# Antibody Fv designs against a general secretion pathway domain protein

Target, a general secretion pathway domain protein from Bacillota: MGPLIKEEVGQYIEQRMKQAGAKMPIFTPAALEAIALQSQGLPRVINTLATTCLLYGCQLKKEQIDEEIVRMAVEEMGH

Starting Fv: VH: QVQLVQSGAEVKKPGASVKVSCKASGYSDYIYLYNWMRQAPGQGLEWMGWIFDFGGYIKYADKFQGRVTFTLDTSISTAYMELSRLRSDDTAVYYCARPALQDGNEHYWGQGTLVTVSS VL: DVVMTQSPLSLPVTLGQPASISCRSSQSLLLSDGNNILHWYLQKPGQSPQLLIYKASNRASGVPDRFSGSGSGTDFTLKISRVEAEDVGVYYCMQSLKVPLTFGQGTKLEIK

The predicted pose of the binder on its target:
Amino acid sequence: MGPLIKEEVGQYIEQRMKQAGAKMPIFTPAALEAIALQSQGLPRVINTLATTCLLYGCQLKKEQIDEEIVRMAVEEMGH
Amino acid sequence: QVQLVQSGAEVKKPGASVKVSCKASGYSDYIYLYNWMRQAPGQGLEWMGWIFDFGGYIKYADKFQGRVTFTLDTSISTAYMELSRLRSDDTAVYYCARPALQDGNEHYWGQGTLVTVSS
Amino acid sequence: DVVMTQSPLSLPVTLGQPASISCRSSQSLLLSDGNNILHWYLQKPGQSPQLLIYKASNRASGVPDRFSGSGSGTDFTLKISRVEAEDVGVYYCMQSLKVPLTFGQGTKLEIK
């Protein structure tokens, strides 16, 4: 599977969140952009990064996932 | 109504294993994030780790690494915690907790499962 | 690990009087969005813990307004303006900013 371009990454994540039961956008536009840049559009990396972000959002009781959560998730994946 | 129901109390001998189940109902989301905690009699709460099915993410607290296994059966909305090579100081009430997305990620707790390890 | 230290560990209170519980963390719990990732739980006798306050100062659903939380960074306080008989139990602070998640030792509130 080839890389998604930046716009497609955001759409992909939003679709996955709706499938998981989200009724409204959980990721901020800045978070989606950060995920696109860090993942380089690779679907497996997008999935892992978004999953880690959702986990941290839940644990930190965030109403939305922002770019700081993305940065934390990138750090977690680097270990 | 969101609810977590855990399996019943268990009595085990040292060296055995125990597997505690945690069945969820009333959730409107498919975000399967489960935390596990335990509480020894008369003591405080201790985090054991979490499992998150949305990518196969599992974290065990260092103290339990190598002895604990978290699994999920999402088809029946049930999480499992298995602790092996039990010792008497593993006697505790074991709790699962899971956030509800629509409730601001508020974590709901199961009723607890007493595991007694004695000779 | 983030160490959470509560005081006092035992809190006998006369019915109707105020109570105050302190929680100190070994690291700041302040996130860049201004939220402190510190929560308060009450474990009533024979029950599982129940959430009282999340993110330092927000009351959970159904929690009476006599409970309030305050503080930031490393120092946090839970206050009960007028203690009622149903408030008996063990109070825990818990941080969820850093792995491993850690709890304070607990404060046992009793009616004198």

The modelled site comprised helical target residues around Ala20, from Thr48 to Leu60 and from Glu68 to Met72, plus loop residues including Ile26 and Lys61 to Glu63. HC and LC mark the binder's heavy and light chains, each numbered sequentially rather than by an antibody scheme. All structures and outcomes here were computed, not measured. Each design was compared with the baseline, meaning the best design so far.

Design 1. HC Tyr30 to Val and HC Asn35 to Thr in CDR-H1 were combined with LC Asp33 to Gly in CDR-L1. The starting Fv had no reliable pose from which to read contacts. The design came out behind in the prediction. Its placement was also uncertain, leaving the result unexplained.

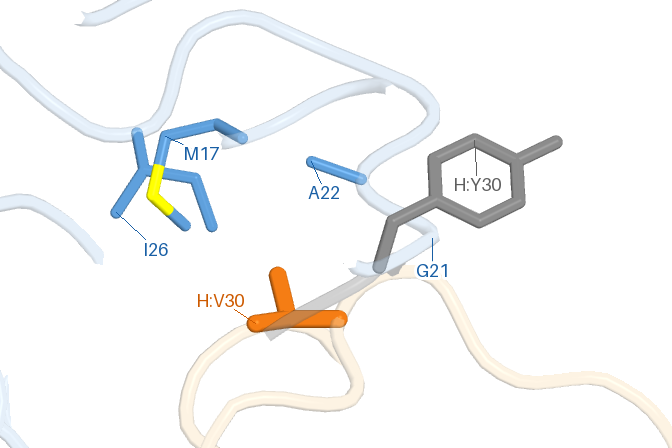
HC Tyr30 (gray) to Val (orange) near target Met17, Gly21, Ala22 and Ile26 (blue), with the old binder laid onto the new pose. Here and below, any dashes link polar atoms that lie close in one sampled model; a bond that most other predictions lack is treated as absent in the text.

Design 2. HC Phe52 to Tyr added a hydroxyl to a CDR-H2 ring whose partners in the starting Fv were unknown. It was inferior by the score, and again no dependable pose showed why.

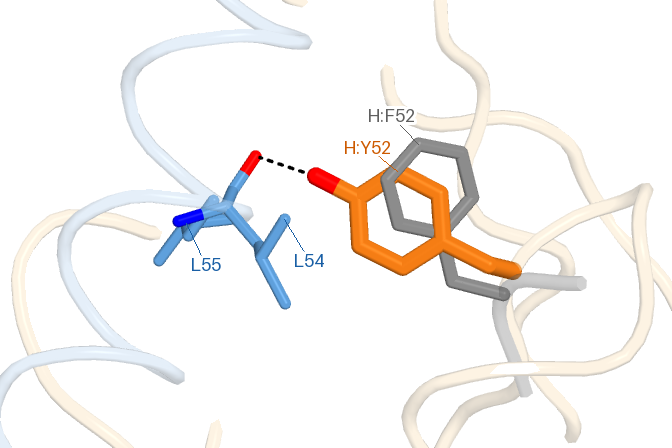
HC Phe52 to Tyr near target Leu54 and Leu55, with the old binder overlaid on the new pose.

Design 3. HC His107 to Glu placed an acid in CDR-H3, where the histidine had no assignable contacts. The swap was predicted to improve binding greatly, and this design became the baseline. The Fv now docked confidently, with Glu107 forming a salt bridge to target Lys61. That charge pair probably anchored the pose.

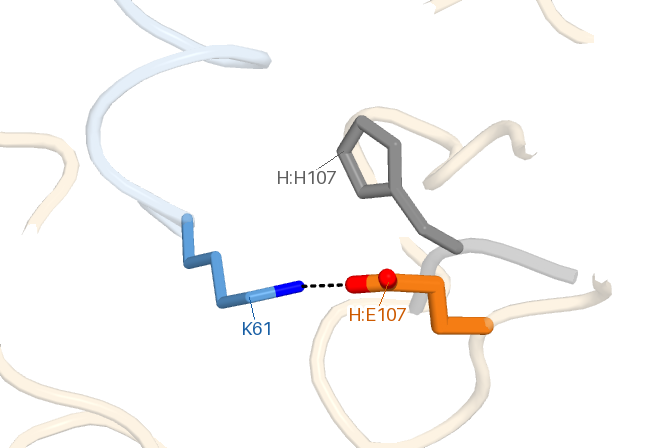
HC His107 to Glu near target Lys61, with the old binder overlaid on the new pose.

Design 4. HC Phe52 to Leu and HC Tyr57 to Phe in CDR-H2 accompanied LC Ile37 to Val in CDR-L1. Phe52 had rested against target Thr51, Leu54 and Leu55, Tyr57 had grazed Leu55, and Ile37 had met Leu60. The combination came out behind in the prediction. Phe57 packed against target Thr51 and Leu55 and Val37 kept Leu60, but Leu52 lost Leu55. Poorer coverage of the helix may have mattered, though no swap was isolated.

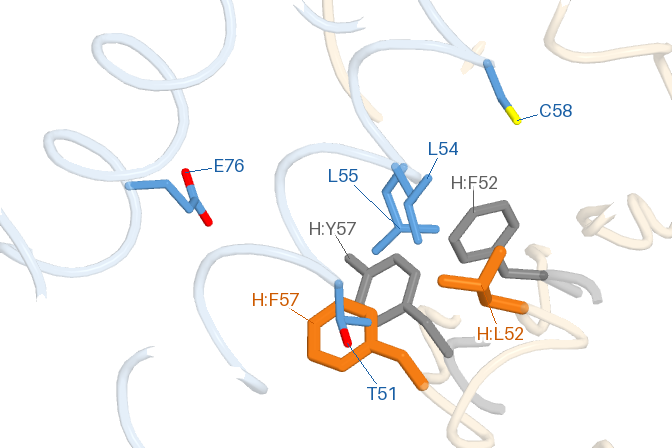
HC Phe52 to Leu and HC Tyr57 to Phe near target Thr51, Leu54, Leu55 and Cys58.

Design 5. LC Ile37 to Leu reshaped the side chain lying against target Leu60. It was predicted to impair binding severely, and the pose became unreliable. Since the two residues are the same size, the fit probably depended on branching near the backbone, which isoleucine shares with valine.

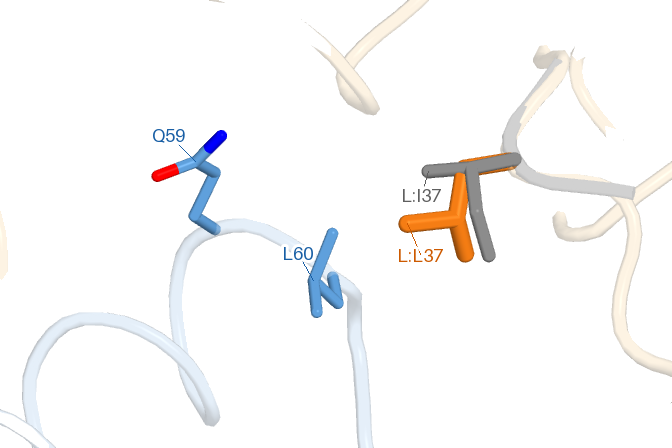
LC Ile37 to Leu near target Gln59 and Leu60, with the variant overlaid on the earlier pose.

Design 6. HC Leu33 to Tyr in CDR-H1 was paired with LC Leu31 to Val in CDR-L1. The first leucine had touched target Leu55 and Cys58, the second Glu68. The pair was far inferior by the score. Tyr33 kept both partners, while Val31 had no lasting contact. Crowding by the ring or valine's shorter reach could have been responsible.

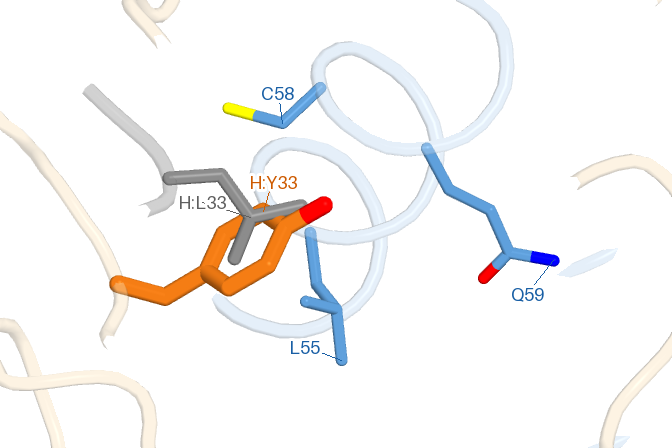
HC Leu33 to Tyr beside target Leu55, Cys58 and Gln59.

Design 7. LC Leu97 to Val altered a CDR-L3 residue whose backbone hydrogen-bonded to target Gln59. The prediction put it behind the baseline. That bond survived and contacts appeared elsewhere, so the interface offered no clear explanation.

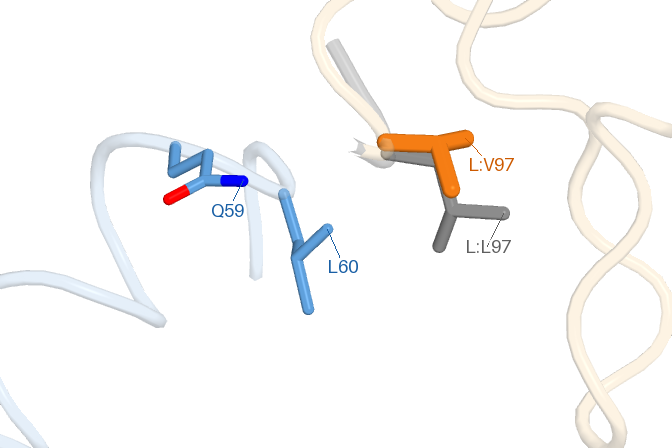
LC Leu97 to Val beside target Gln59 and Leu60.

Design 8. HC Gln102 to Ser and HC Gly104 to Pro in CDR-H3 joined LC Asn35 to Asp in CDR-L1. Gln102 had leaned on target Pro25, Gly104 had brushed Lys61, and Asn35 had lacked a steady partner. Predicted to improve binding, all three entered the baseline. Ser102 hydrogen-bonded to the backbone of target Glu63, Pro104 packed against Lys61 and Glu63, and Asp35 formed a salt bridge with Lys62. A stiffer loop and the added charge pair may both have helped.

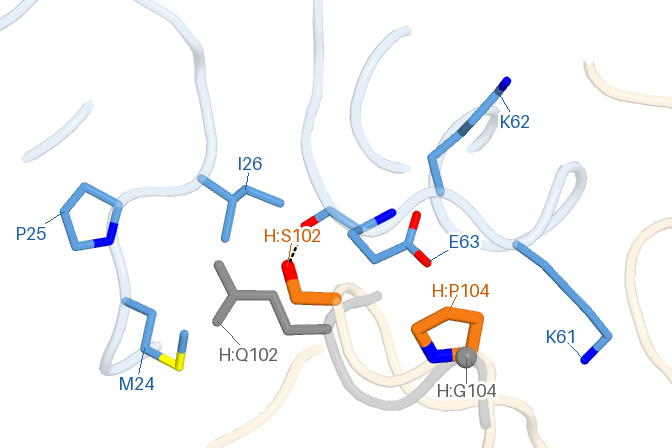
HC Gln102 to Ser and HC Gly104 to Pro near target Pro25, Lys61, Lys62 and Glu63.

Design 9. LC Ser96 to Tyr enlarged a CDR-L3 residue that held target Gln59 through packing and hydrogen bonds. This was inferior by the score. Tyr96 still touched Gln59 but lost the bond to its backbone, suggesting that serine's short hydroxyl suited this spot.

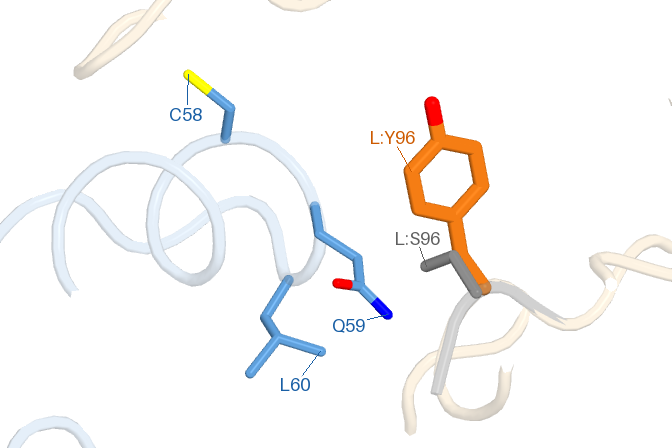
LC Ser96 to Tyr beside target Cys58, Gln59 and Leu60.

Design 10. The swaps were HC Phe52 to Tyr, HC Leu101 to Asp in CDR-H3, and LC Leu31 to Pro. Phe52 had covered target Thr51, Leu54 and Leu55; Leu101 had touched Leu54, Gly57 and Cys58; Leu31 had met Met72. The design fell far behind in the prediction, with no trustworthy pose. Burying a charge on a nonpolar patch was one plausible cause, but the hydroxyl or proline could also have contributed.

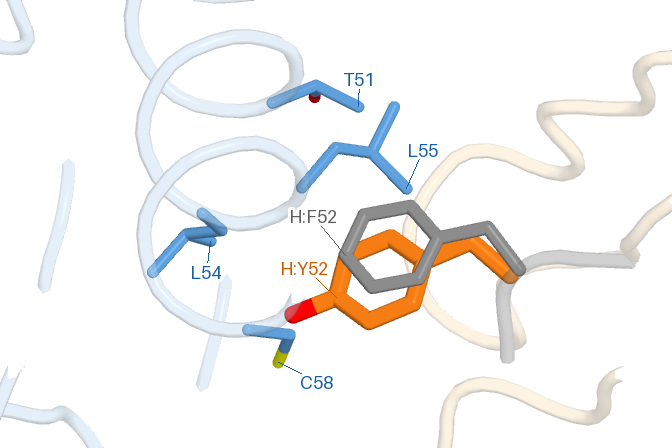
HC Phe52 to Tyr near target Thr51, Leu54, Leu55 and Cys58.

Design 11. HC Tyr57 to Trp widened a ring resting on target Thr51. Predicted binding was essentially unchanged, and the baseline stayed. Trp57 spread across target Thr48, Thr51 and Thr52, apparently without net benefit.

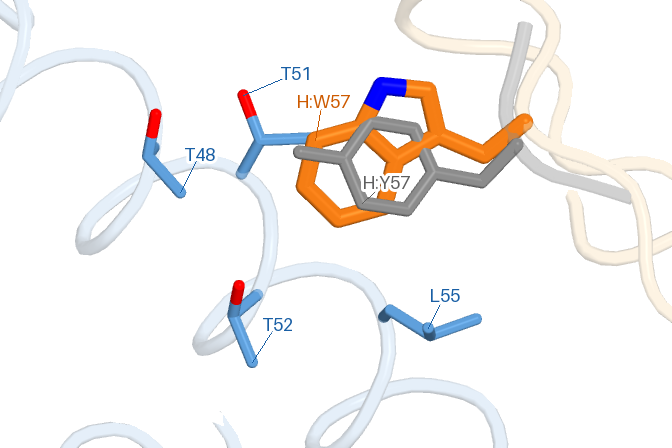
HC Tyr57 to Trp beside target Thr48, Thr51, Thr52 and Leu55.

Design 12. HC Pro99 to Thr in CDR-H3 came with LC Leu31 to Ile. Pro99 had skimmed target Cys58 and Lys61, while Leu31 had contacted Met72. The pair was superior by the score and became the baseline. Thr99 remained marginal, Ile31 packed against target Glu68, and HC Trp50 gained a hydrogen bond to Gln59, while HC Asp29 left Lys23. The interface may have settled more favorably, though neither swap could be credited alone.

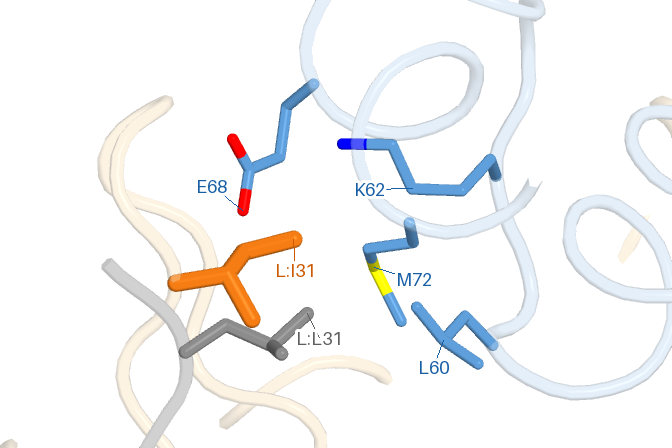
LC Leu31 to Ile near target Leu60, Lys62, Glu68 and Met72.

Design 13. HC Ser102 to Thr added a methyl to a residue touching target Glu63. It came out level in the prediction and was not kept. Thr102 also reached target Ile26, a contact that seemingly mattered little.

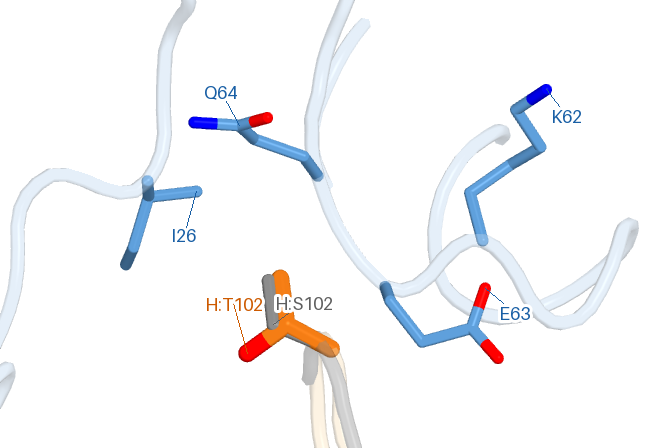
HC Ser102 to Thr near target Ile26 and Glu63.

Design 14. HC Ser102 to Thr returned alongside HC Glu107 to Asp, at positions contacting target Glu63 and Lys61 respectively. By the score this roughly tied with the baseline, which remained. Thr102 again reached target Ile26 and Asp107 preserved the salt bridge, suggesting that charge mattered more than length at HC 107.

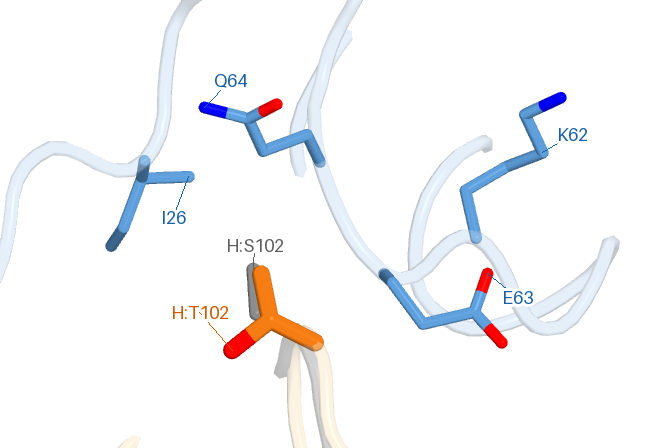
HC Ser102 to Thr near target Ile26, Lys62, Glu63 and Gln64.

Design 15. HC Thr99 to Gln lengthened a residue that only brushed target Cys58 and Lys61. Predicted binding hardly moved, so threonine stayed. Gln99 hydrogen-bonded to target Lys61, but LC Tyr54 lost its bond to Glu63, perhaps offsetting the gain.

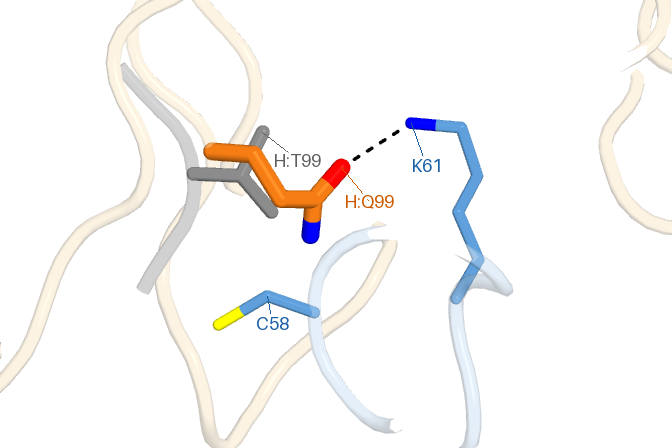
HC Thr99 to Gln beside target Cys58 and Lys61.

Design 16. HC Gly55 to Asp in CDR-H2 was combined with HC Tyr57 to Phe and HC Ser102 to Tyr. Gly55 had grazed target Thr51, Tyr57 had covered Thr51 and Leu55, and Ser102 had met Glu63. The set was predicted to impair binding. Asp55 packed against target Thr51, Phe57 kept only Leu55, and Tyr102 added Ile26. HC Trp50 lost its hydrogen bond to target Gln59, a possible cost not traceable to one swap.

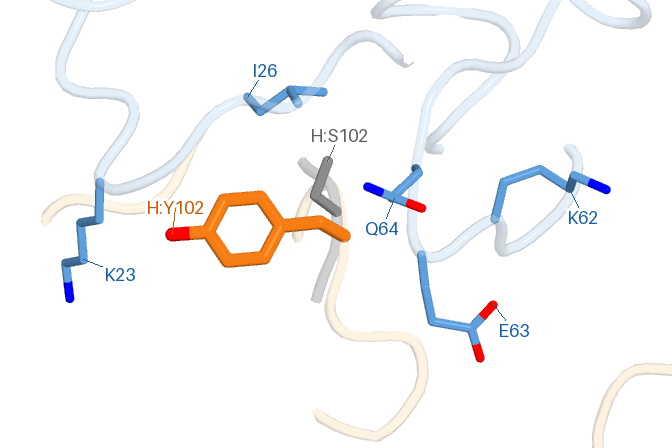
HC Ser102 to Tyr near target Lys23, Ile26 and Glu63.

Design 12 was the overall best, far ahead of the start in the prediction. It carried HC Pro99 to Thr, Gln102 to Ser, Gly104 to Pro and His107 to Glu, plus LC Leu31 to Ile and Asn35 to Asp.

Final Fv: VH: QVQLVQSGAEVKKPGASVKVSCKASGYSDYIYLYNWMRQAPGQGLEWMGWIFDFGGYIKYADKFQGRVTFTLDTSISTAYMELSRLRSDDTAVYYCARTALSDPNEEYWGQGTLVTVSS VL: DVVMTQSPLSLPVTLGQPASISCRSSQSLLISDGDNILHWYLQKPGQSPQLLIYKASNRASGVPDRFSGSGSGTDFTLKISRVEAEDVGVYYCMQSLKVPLTFGQGTKLEIK

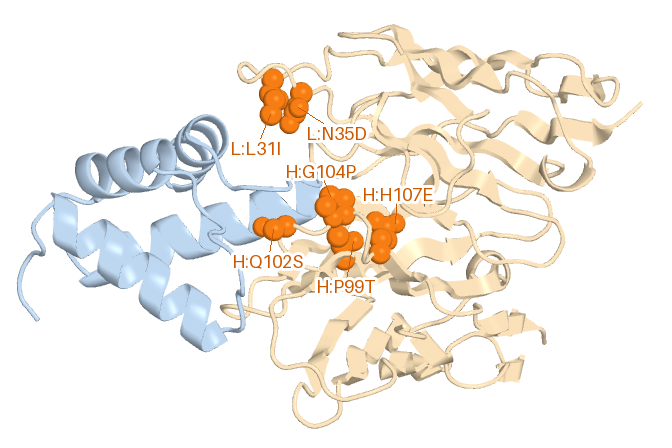
The final complex, with the target pale blue, the binder pale orange and side chains differing from the start as orange spheres.

The predictions favored acids facing the target's loop lysines: most clearly Glu or Asp at HC 107 for Lys61, and, as part of a combined change, LC Asp35 for Lys62. Along the target helix from Thr51 to Cys58, they favored hydrophobic packing by HC Leu33, Phe52 and Leu101, with either Tyr or Trp at HC 57. Target Gln59 and Leu60 were best matched by a small hydrogen-bonding Ser at LC 96, with LC Ile37 and Leu97 alongside. Extra contacts from HC 57, 99 or 102 brought no clear gain. The predictions argued against Leu at LC 37, Tyr at LC 96 and Val at LC 97 and, less certainly because those swaps came in groups, against enlarging HC Leu33 or charging HC Leu101. No design that replaced HC Phe52 was favored.